# Mutating a nanobody against a phage head-tail joining protein

The target, a phage head-tail joining protein: MRKNKYNPARFDKRIQILEYTKTSDGGGGYEEVLIPILNVWANIHPLHGRELYQAQQIQAQVSHKITIRYSNKVNRSHVVFFNDKYYNIQYIVNVNEANKTLELHVLERQ

The starting nanobody, numbered sequentially rather than by an antibody scheme: QVQLVESGGGLVQAEGSLRLSCLVSGDVDGLHFVGWYRQAPGKQREFVARIISTGKINYADSVRGRFTISKDNSKKTLYLQMGSLQPEDTAVYYCRLLYMGDYWGQGTQVTVSS

Predicted complex (target, then binder):
Amino acid sequence: MRKNKYNPARFDKRIQILEYTKTSDGGGGYEEVLIPILNVWANIHPLHGRELYQAQQIQAQVSHKITIRYSNKVNRSHVVFFNDKYYNIQYIVNVNEANKTLELHVLERQ
Amino acid sequence: QVQLVESGGGLVQAEGSLRLSCLVSGDVDGLHFVGWYRQAPGKQREFVARIISTGKINYADSVRGRFTISKDNSKKTLYLQMGSLQPEDTAVYYCRLLYMGDYWGQGTQVTVSS
């Protein structure tokens, strides 16, 4: 049994960053679809209990905090995909503006 | 590295049925945009059916009510159940995946005899 609690690999979930893309609908029109643009390692933290209550008190519609290494390719128009679920990005925090870590504050689609 | 392989084509009489399969291999996680297209001799490739990321399904008018698209994410497989086949459905059928790139299979021939 592995007991290495000091392992820095806390980003142990593989997620996809999806982008809305227009494509032909086959009938002369277009529709928006989600297409992956990045695969990244992430920490995924569901909000519950006190954290969820505090988010609701400020009217933040956030169900999860997803943390990734800094990337200049991720923005609020993107969608996160993990474990057959989609998450809308509500806001992004560049931790300490240091360009090291991004926190994606997301809401799970139902 | 991503490959799409169609199967299930063949010769069938009019009013018959066929089921096409498309196996997606490689480093793919999630079938967010998948579809079937076809190309008859002397014609441009045309849309048949697709499933998009929301689960929405679209069909070309010419196949609506006769064809059914479905997928199995765990098996990375896309299906097309074709019923009430007519000679006009004769074509090479291609599966398509949008995933970091635009991938197409090599096609499977469907021939419907009168």

All complexes described here were modelled, and the binding outcomes drawn from them are predictions, not measurements.

## Trial 1: R50F and R96L

The R50F/R96L variant was predicted to bind the target worse than the starting nanobody. Two binder arginines, in CDR2 and CDR3, gave way to hydrophobic side chains. Neither design could be placed reliably on the target, so no contacts explained the decline. The starting sequence remained the working design.

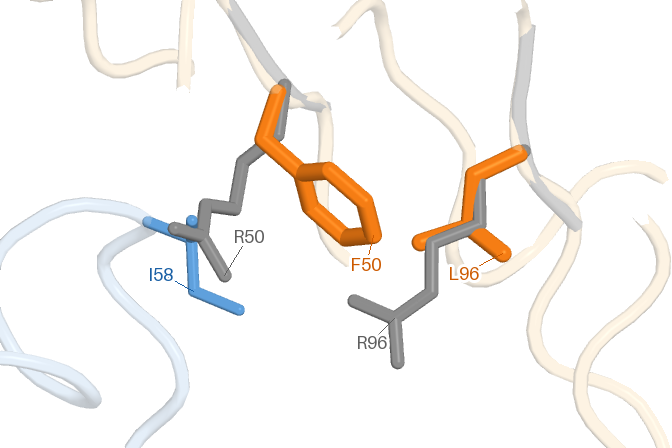
R50F and R96L near target Ile58, with the old binder laid onto the new pose, old side chains in gray, new ones in orange and the target in blue. Each close-up shows one of several predicted models, with close polar atoms joined by dashes; the text goes by what most predictions agree on, which may be fewer bonds.

## Trial 2: N58G and L98I

The N58G/L98I variant's predicted affinity rose above that of the working design. The nanobody now had a defined pose, in which Ile98 in CDR3 packed against target Thr23, while Gly58 in CDR2 made no lasting contact. The branched isoleucine may have suited the threonine, or removing the asparagine side chain may have eased the approach. Both mutations were carried forward.

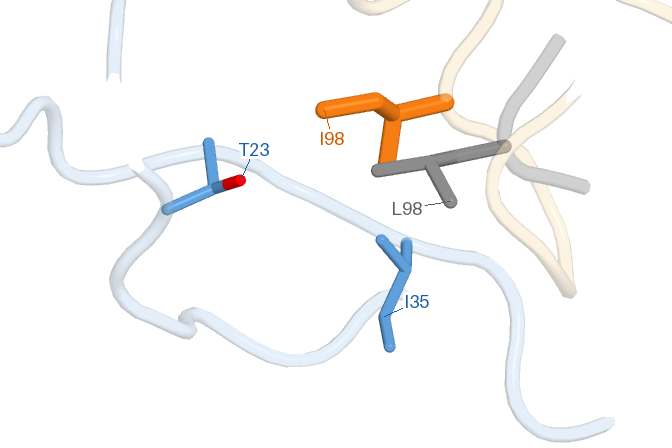
L98I beside target Thr23 and Ile35.

## Trial 3: H32M and M100Y

Swapping in H32M and M100Y was expected to leave the nanobody a much weaker binder. His32 in CDR1 had hydrogen-bonded to target Gln16 and Tyr86 and rested against Leu18, Pro36, Phe81 and Tyr86. Met100 in CDR3 had touched target Pro36. The variant had no dependable pose. Methionine could not reproduce histidine's hydrogen bonds, but the bulkier Tyr100 may also have contributed.

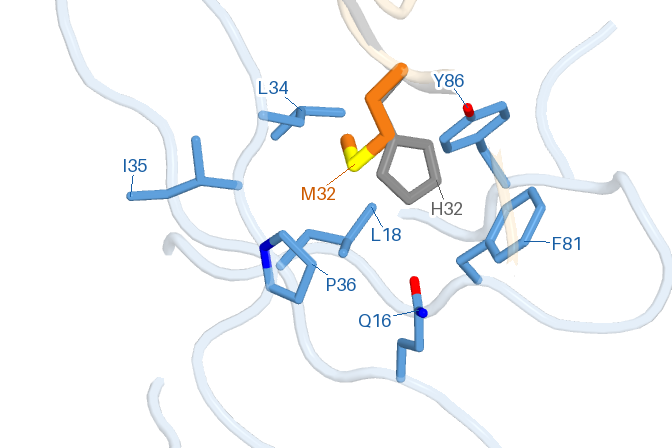
H32M laid onto the earlier pose, among target Gln16, Leu18, Pro36, Phe81 and Tyr86.

## Trial 4: Y99E

The Y99E variant was predicted to bind worse than the working design. Tyr99 in CDR3 had hydrogen-bonded to target Gln16 and lain against Pro36, and with glutamate the nanobody's placement became uncertain. In this design, a shorter, charged side chain probably could not stand in for both contacts.

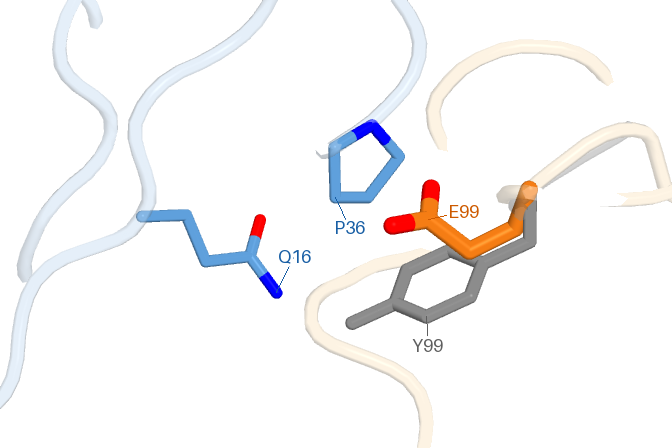
Y99E laid onto the earlier pose, with target Gln16 and Pro36.

## Trial 5: D29N and R96T

The D29N/R96T variant's computed affinity sank far below that of the working design, and no clear pose remained. Asp29 in CDR1 had hydrogen-bonded to target Gln16 through its own backbone, which asparagine could in principle also do. Binder Arg96 had bonded to the backbone of target Ser24, probably beyond a threonine's reach, although neither mutation was tested alone.

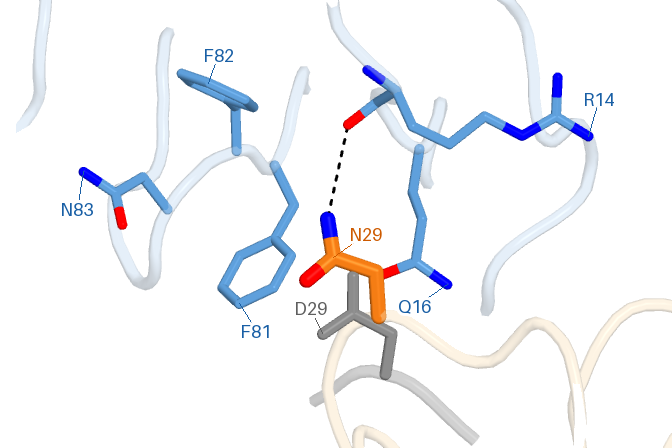
D29N with target Arg14, Gln16, Phe81, Phe82 and Asn83.

## Trial 6: I98F

Swapping in I98F left the nanobody a much weaker binder in the prediction. Binder Ile98 had sat against target Thr23, whereas the phenylalanine variant found no settled position. Both side chains are hydrophobic, so the likely difficulty was the size and rigid shape of the ring.

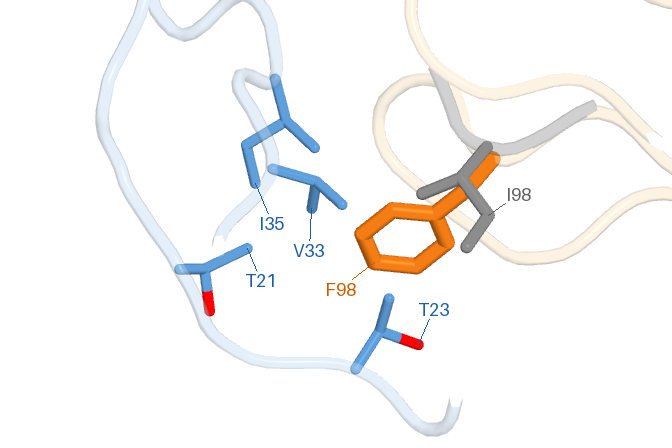
I98F laid onto the earlier pose, near target Thr21, Thr23, Val33 and Ile35.

## Trial 7: R50S and Y99Q

The R50S/Y99Q variant was predicted to bind far worse and could not be placed with confidence. Binder Arg50 had formed salt bridges with target Asp25 and Glu31, which a small, neutral serine cannot do. Glutamine also replaced the tyrosine that had met target Gln16 and Pro36, so either loss could have mattered.

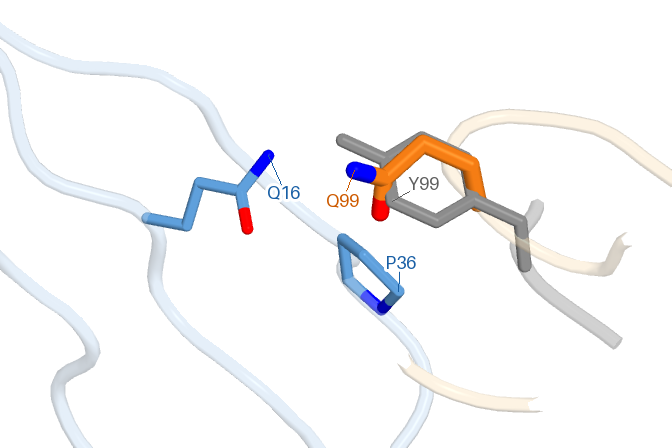
Y99Q with target Gln16 and Pro36.

## Trial 8: M100V

The M100V variant's predicted affinity stayed about level with that of the working design. Binder Met100 had packed against target Pro36, which the shorter valine only grazed, while binder Asn73 gained a contact with target Asp84. Either the methionine's packing contributed little in this pose or the new contact offset its loss. Met100 was retained.

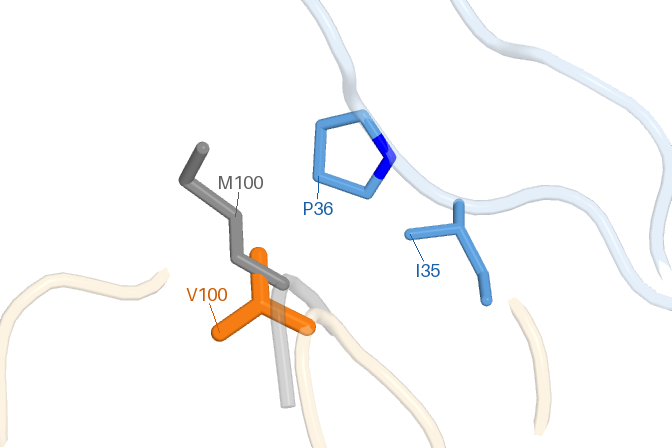
M100V beside target Ile35 and Pro36.

## Trial 9: R50I and Y99H

Introducing R50I and Y99H was expected to make the nanobody a far weaker binder, and the variant lacked a reliable pose. Isoleucine offered no charge to pair with target Asp25 and Glu31, and histidine had less reach than tyrosine toward target Gln16. As in trial 7, the two effects could not be separated.

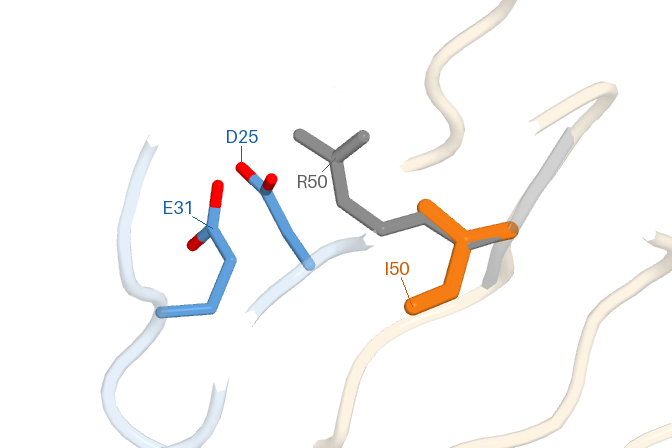
R50I laid onto the earlier pose, with target Asp25 and Glu31.

## Trial 10: Y99F

The Y99F variant bound the target far worse in the prediction, with no well-defined pose. Phenylalanine kept the ring that had met target Pro36 but lacked the hydroxyl for bonding to Gln16. This suggested that the working design, as it then stood, depended on that hydrogen bond.

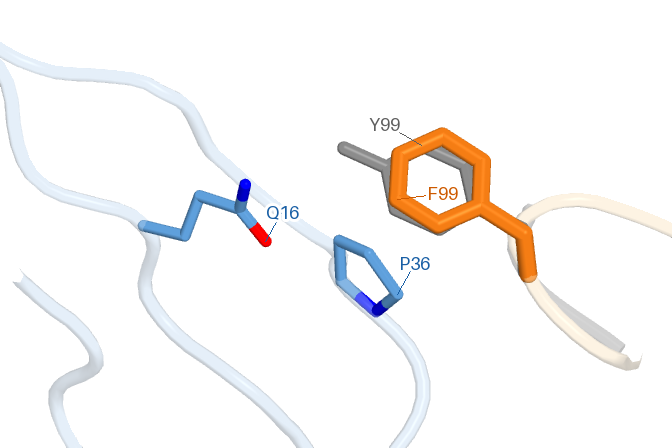
Y99F with target Gln16 and Pro36.

## Trial 11: F33L and T54I

The F33L/T54I variant's modelled affinity fell below that of the working design. Phe33 in CDR1 had packed against target Thr23 and Val33, while Thr54 in CDR2 had only brushed target Arg109. The variant's position was uncertain, leaving it unclear whether losing the ring or the threonine hydroxyl was responsible.

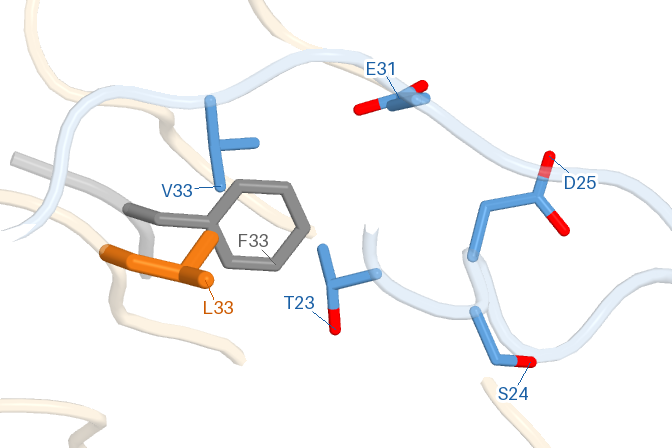
F33L with target Thr23, Ser24, Asp25, Glu31 and Val33.

## Trial 12: L31P

Swapping in L31P was predicted to make the nanobody a stronger binder. Leu31 in CDR1 had made no consistent contact, but Pro31 nestled against target Leu18, Phe81 and Tyr86. Proline restricts a loop's backbone and packs well on aromatic rings, and both properties may have helped.

The pose also shifted. Binder Phe47 now met target Ser24, binder Ile52 met target Val33, and binder Lys56 formed a salt bridge with target Glu31. Binder His32 gave up its hydrogen bond to target Gln16 and its packing against Leu18 and Pro36. L31P joined the working design.

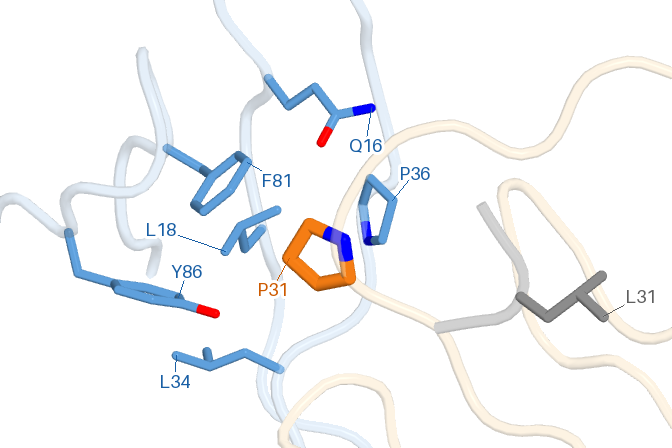
L31P near target Leu18, Phe81 and Tyr86, with the old binder laid onto the new pose.

## Trial 13: P31L and I98P

The P31L/I98P variant was predicted to bind far worse and lost its defined pose. It removed the proline lying against target Leu18, Phe81 and Tyr86, along with binder Ile98, which now rested on target Ile35. Undoing the previous gain probably explained part of the drop, and proline at position 98 may also have distorted CDR3.

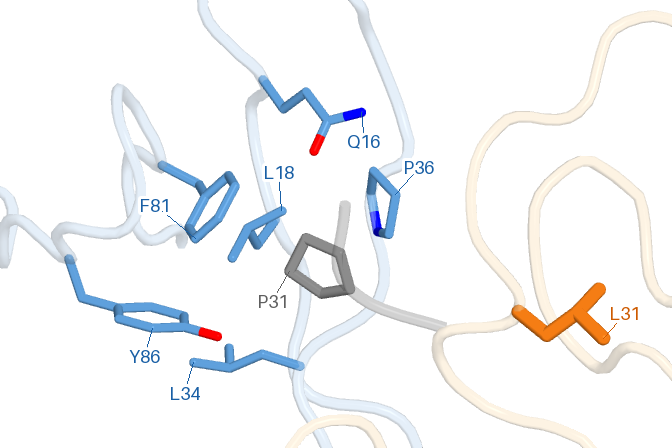
P31L laid onto the earlier pose, near target Leu18, Phe81 and Tyr86.

## Trial 14: F33E and I98L

The F33E/I98L variant's predicted affinity rose far above that of the working design. Binder Phe33 had simply packed against target Thr23, whereas Glu33 kept that contact and added a hydrogen bond to it. At binder position 98, the original leucine returned and met target Ile35 as isoleucine had.

A carboxylate is a good partner for a threonine hydroxyl, making the new bond a plausible explanation, though leucine's shape may have helped too. Both mutations were carried forward.

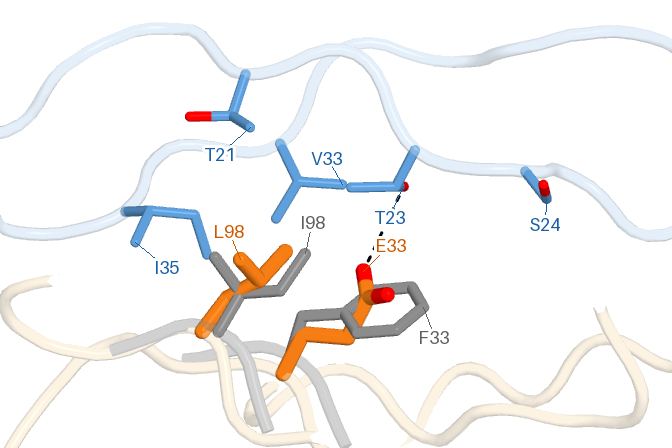
F33E and I98L with target Thr21, Thr23, Ser24, Val33 and Ile35.

## Trial 15: D29S and Y99F

Swapping in D29S and Y99F was expected to leave the nanobody about as good a binder. Its Ser29 preserved the backbone hydrogen bond to target Gln16. Its Phe99 lost the tyrosine's bond to Gln16 but stayed against target Pro36. Neither mutation was adopted.

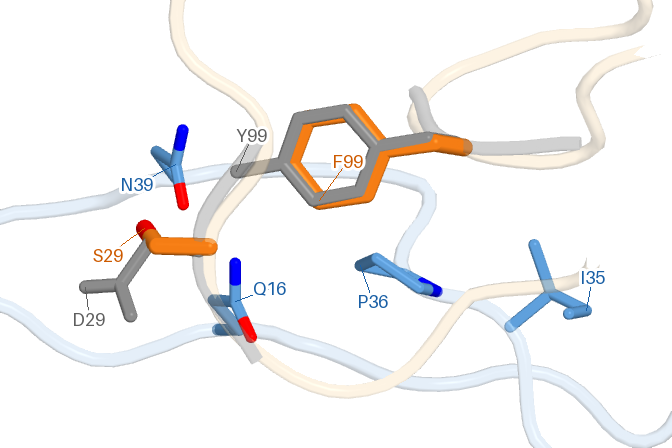
Y99F and D29S with target Gln16, Ile35, Pro36 and Asn39.

## Trial 16: G58N and Y99F

The G58N/Y99F variant was predicted to bind far worse. Binder Asn58 packed against target Asp25, which glycine had scarcely reached, and binder Phe99 again kept only the contact with target Pro36. Binder Arg50 gained a hydrogen bond to target Thr23 but lost its salt bridge with Glu31, and binder Phe47 came away from target Ser24. The added side chain at position 58 may have disturbed these neighbours.

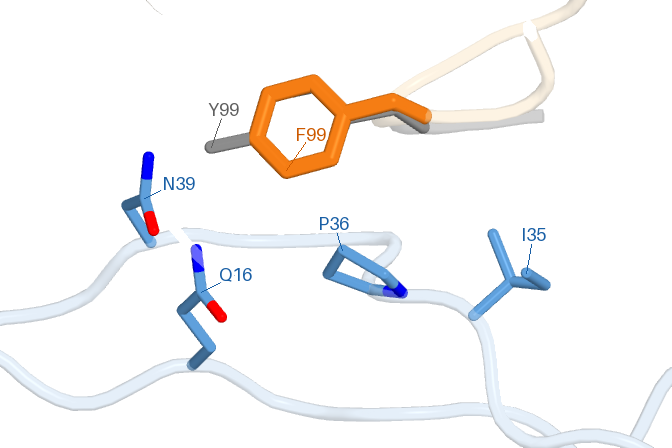
Y99F beside target Gln16, Ile35, Pro36 and Asn39.

## Trial 17: Y99F

The Y99F variant's computed affinity stayed roughly level with that of the working design, which kept its tyrosine. The ring still lay on target Pro36, without the bond to Gln16. The same mutation had been very costly in trial 10, so the contacts acquired since then had probably made the hydroxyl dispensable. The result also pointed to G58N as the source of the drop in trial 16, at least alongside Phe99.

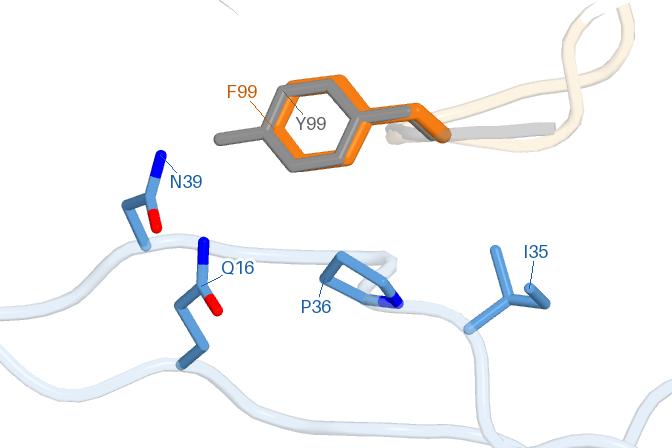
Y99F near target Gln16, Ile35, Pro36 and Asn39.

## Trial 18: D29S

Introducing D29S alone left the nanobody an about equally good binder in the prediction. The hydrogen bond to target Gln16 came from the binder's backbone and survived, which probably explained why the aspartate's charge could be spared. The working design was unchanged.

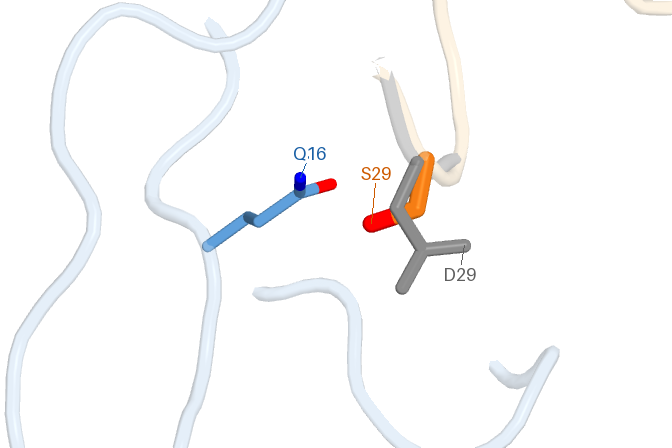
D29S with target Gln16.

## Trial 19: G58N and M100Y

The G58N/M100Y variant was predicted to bind worse and was not kept. Like the methionine before it, binder Tyr100 packed against target Gln16 and the stretch from Pro36 to Asn39, with a backbone-to-backbone hydrogen bond to Pro36. It added a bond to Gln16, while binder Tyr99 lost its own.

Binder Asn58 met target Asp25 and hydrogen-bonded to Glu31. As in trial 16, binder Arg50 traded its salt bridge with target Glu31 for contact with Thr23, and binder Phe47 left target Ser24. This repetition suggested that Asn58 displaced more useful contacts than it made, although a cost from Tyr100 could not be excluded.

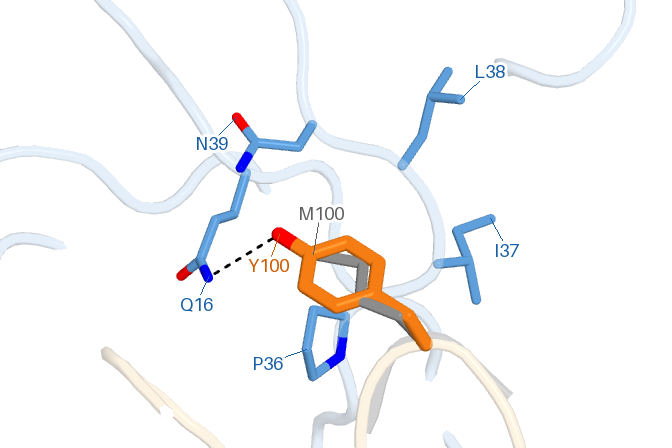
M100Y with target Gln16, Pro36, Ile37, Leu38 and Asn39.

## The best design and what the predictions favored

The best design overall came from trial 14: QVQLVESGGGLVQAEGSLRLSCLVSGDVDGPHEVGWYRQAPGKQREFVARIISTGKIGYADSVRGRFTISKDNSKKTLYLQMGSLQPEDTAVYYCRLLYMGDYWGQGTQVTVSS

It differed from the starting nanobody by L31P, F33E and N58G, position 98 having returned to leucine. It was predicted to bind far better than the start, through a confidently modelled interface.

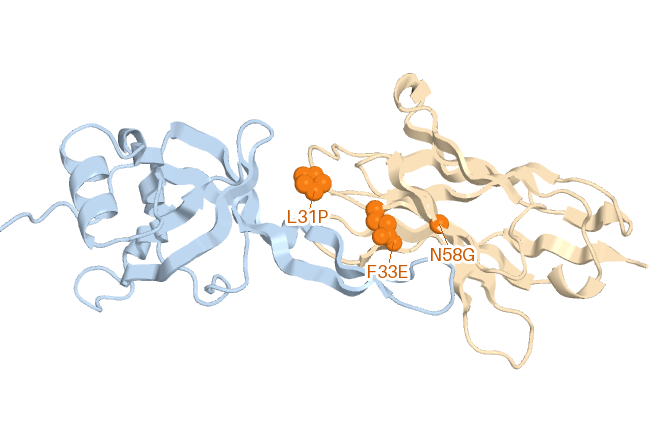
The whole final complex, with the target in pale blue, the binder in pale orange and the side chains that differ from the start as orange spheres.

On this mostly strand-built surface, the predictions favored a proline at binder position 31 against target Leu18, Phe81 and Tyr86. They also favored the pairing of a hydrogen-bonding glutamate at 33, facing target Thr23, with a leucine at 98, facing target Ile35. Positive side chains at binder positions 50 and 56 matched target Glu31, and glycine at 58 appeared to leave room for that arrangement. Binder Phe47 and Arg64 added framework contacts around target Ser24 and Gly26, and binder Ile52 covered target Val33.

Near target Pro36, the favored design placed an aromatic ring at binder position 99 and a methionine at 100 that also bonded through its backbone. Once the rest of the interface was established, phenylalanine served at 99 and serine at 29. The predictions argued against phenylalanine at 98 and, in the earlier pose, glutamate at 99. On the less direct evidence of paired mutations, they also argued against proline at 98, asparagine at 58 and the removal of Arg50.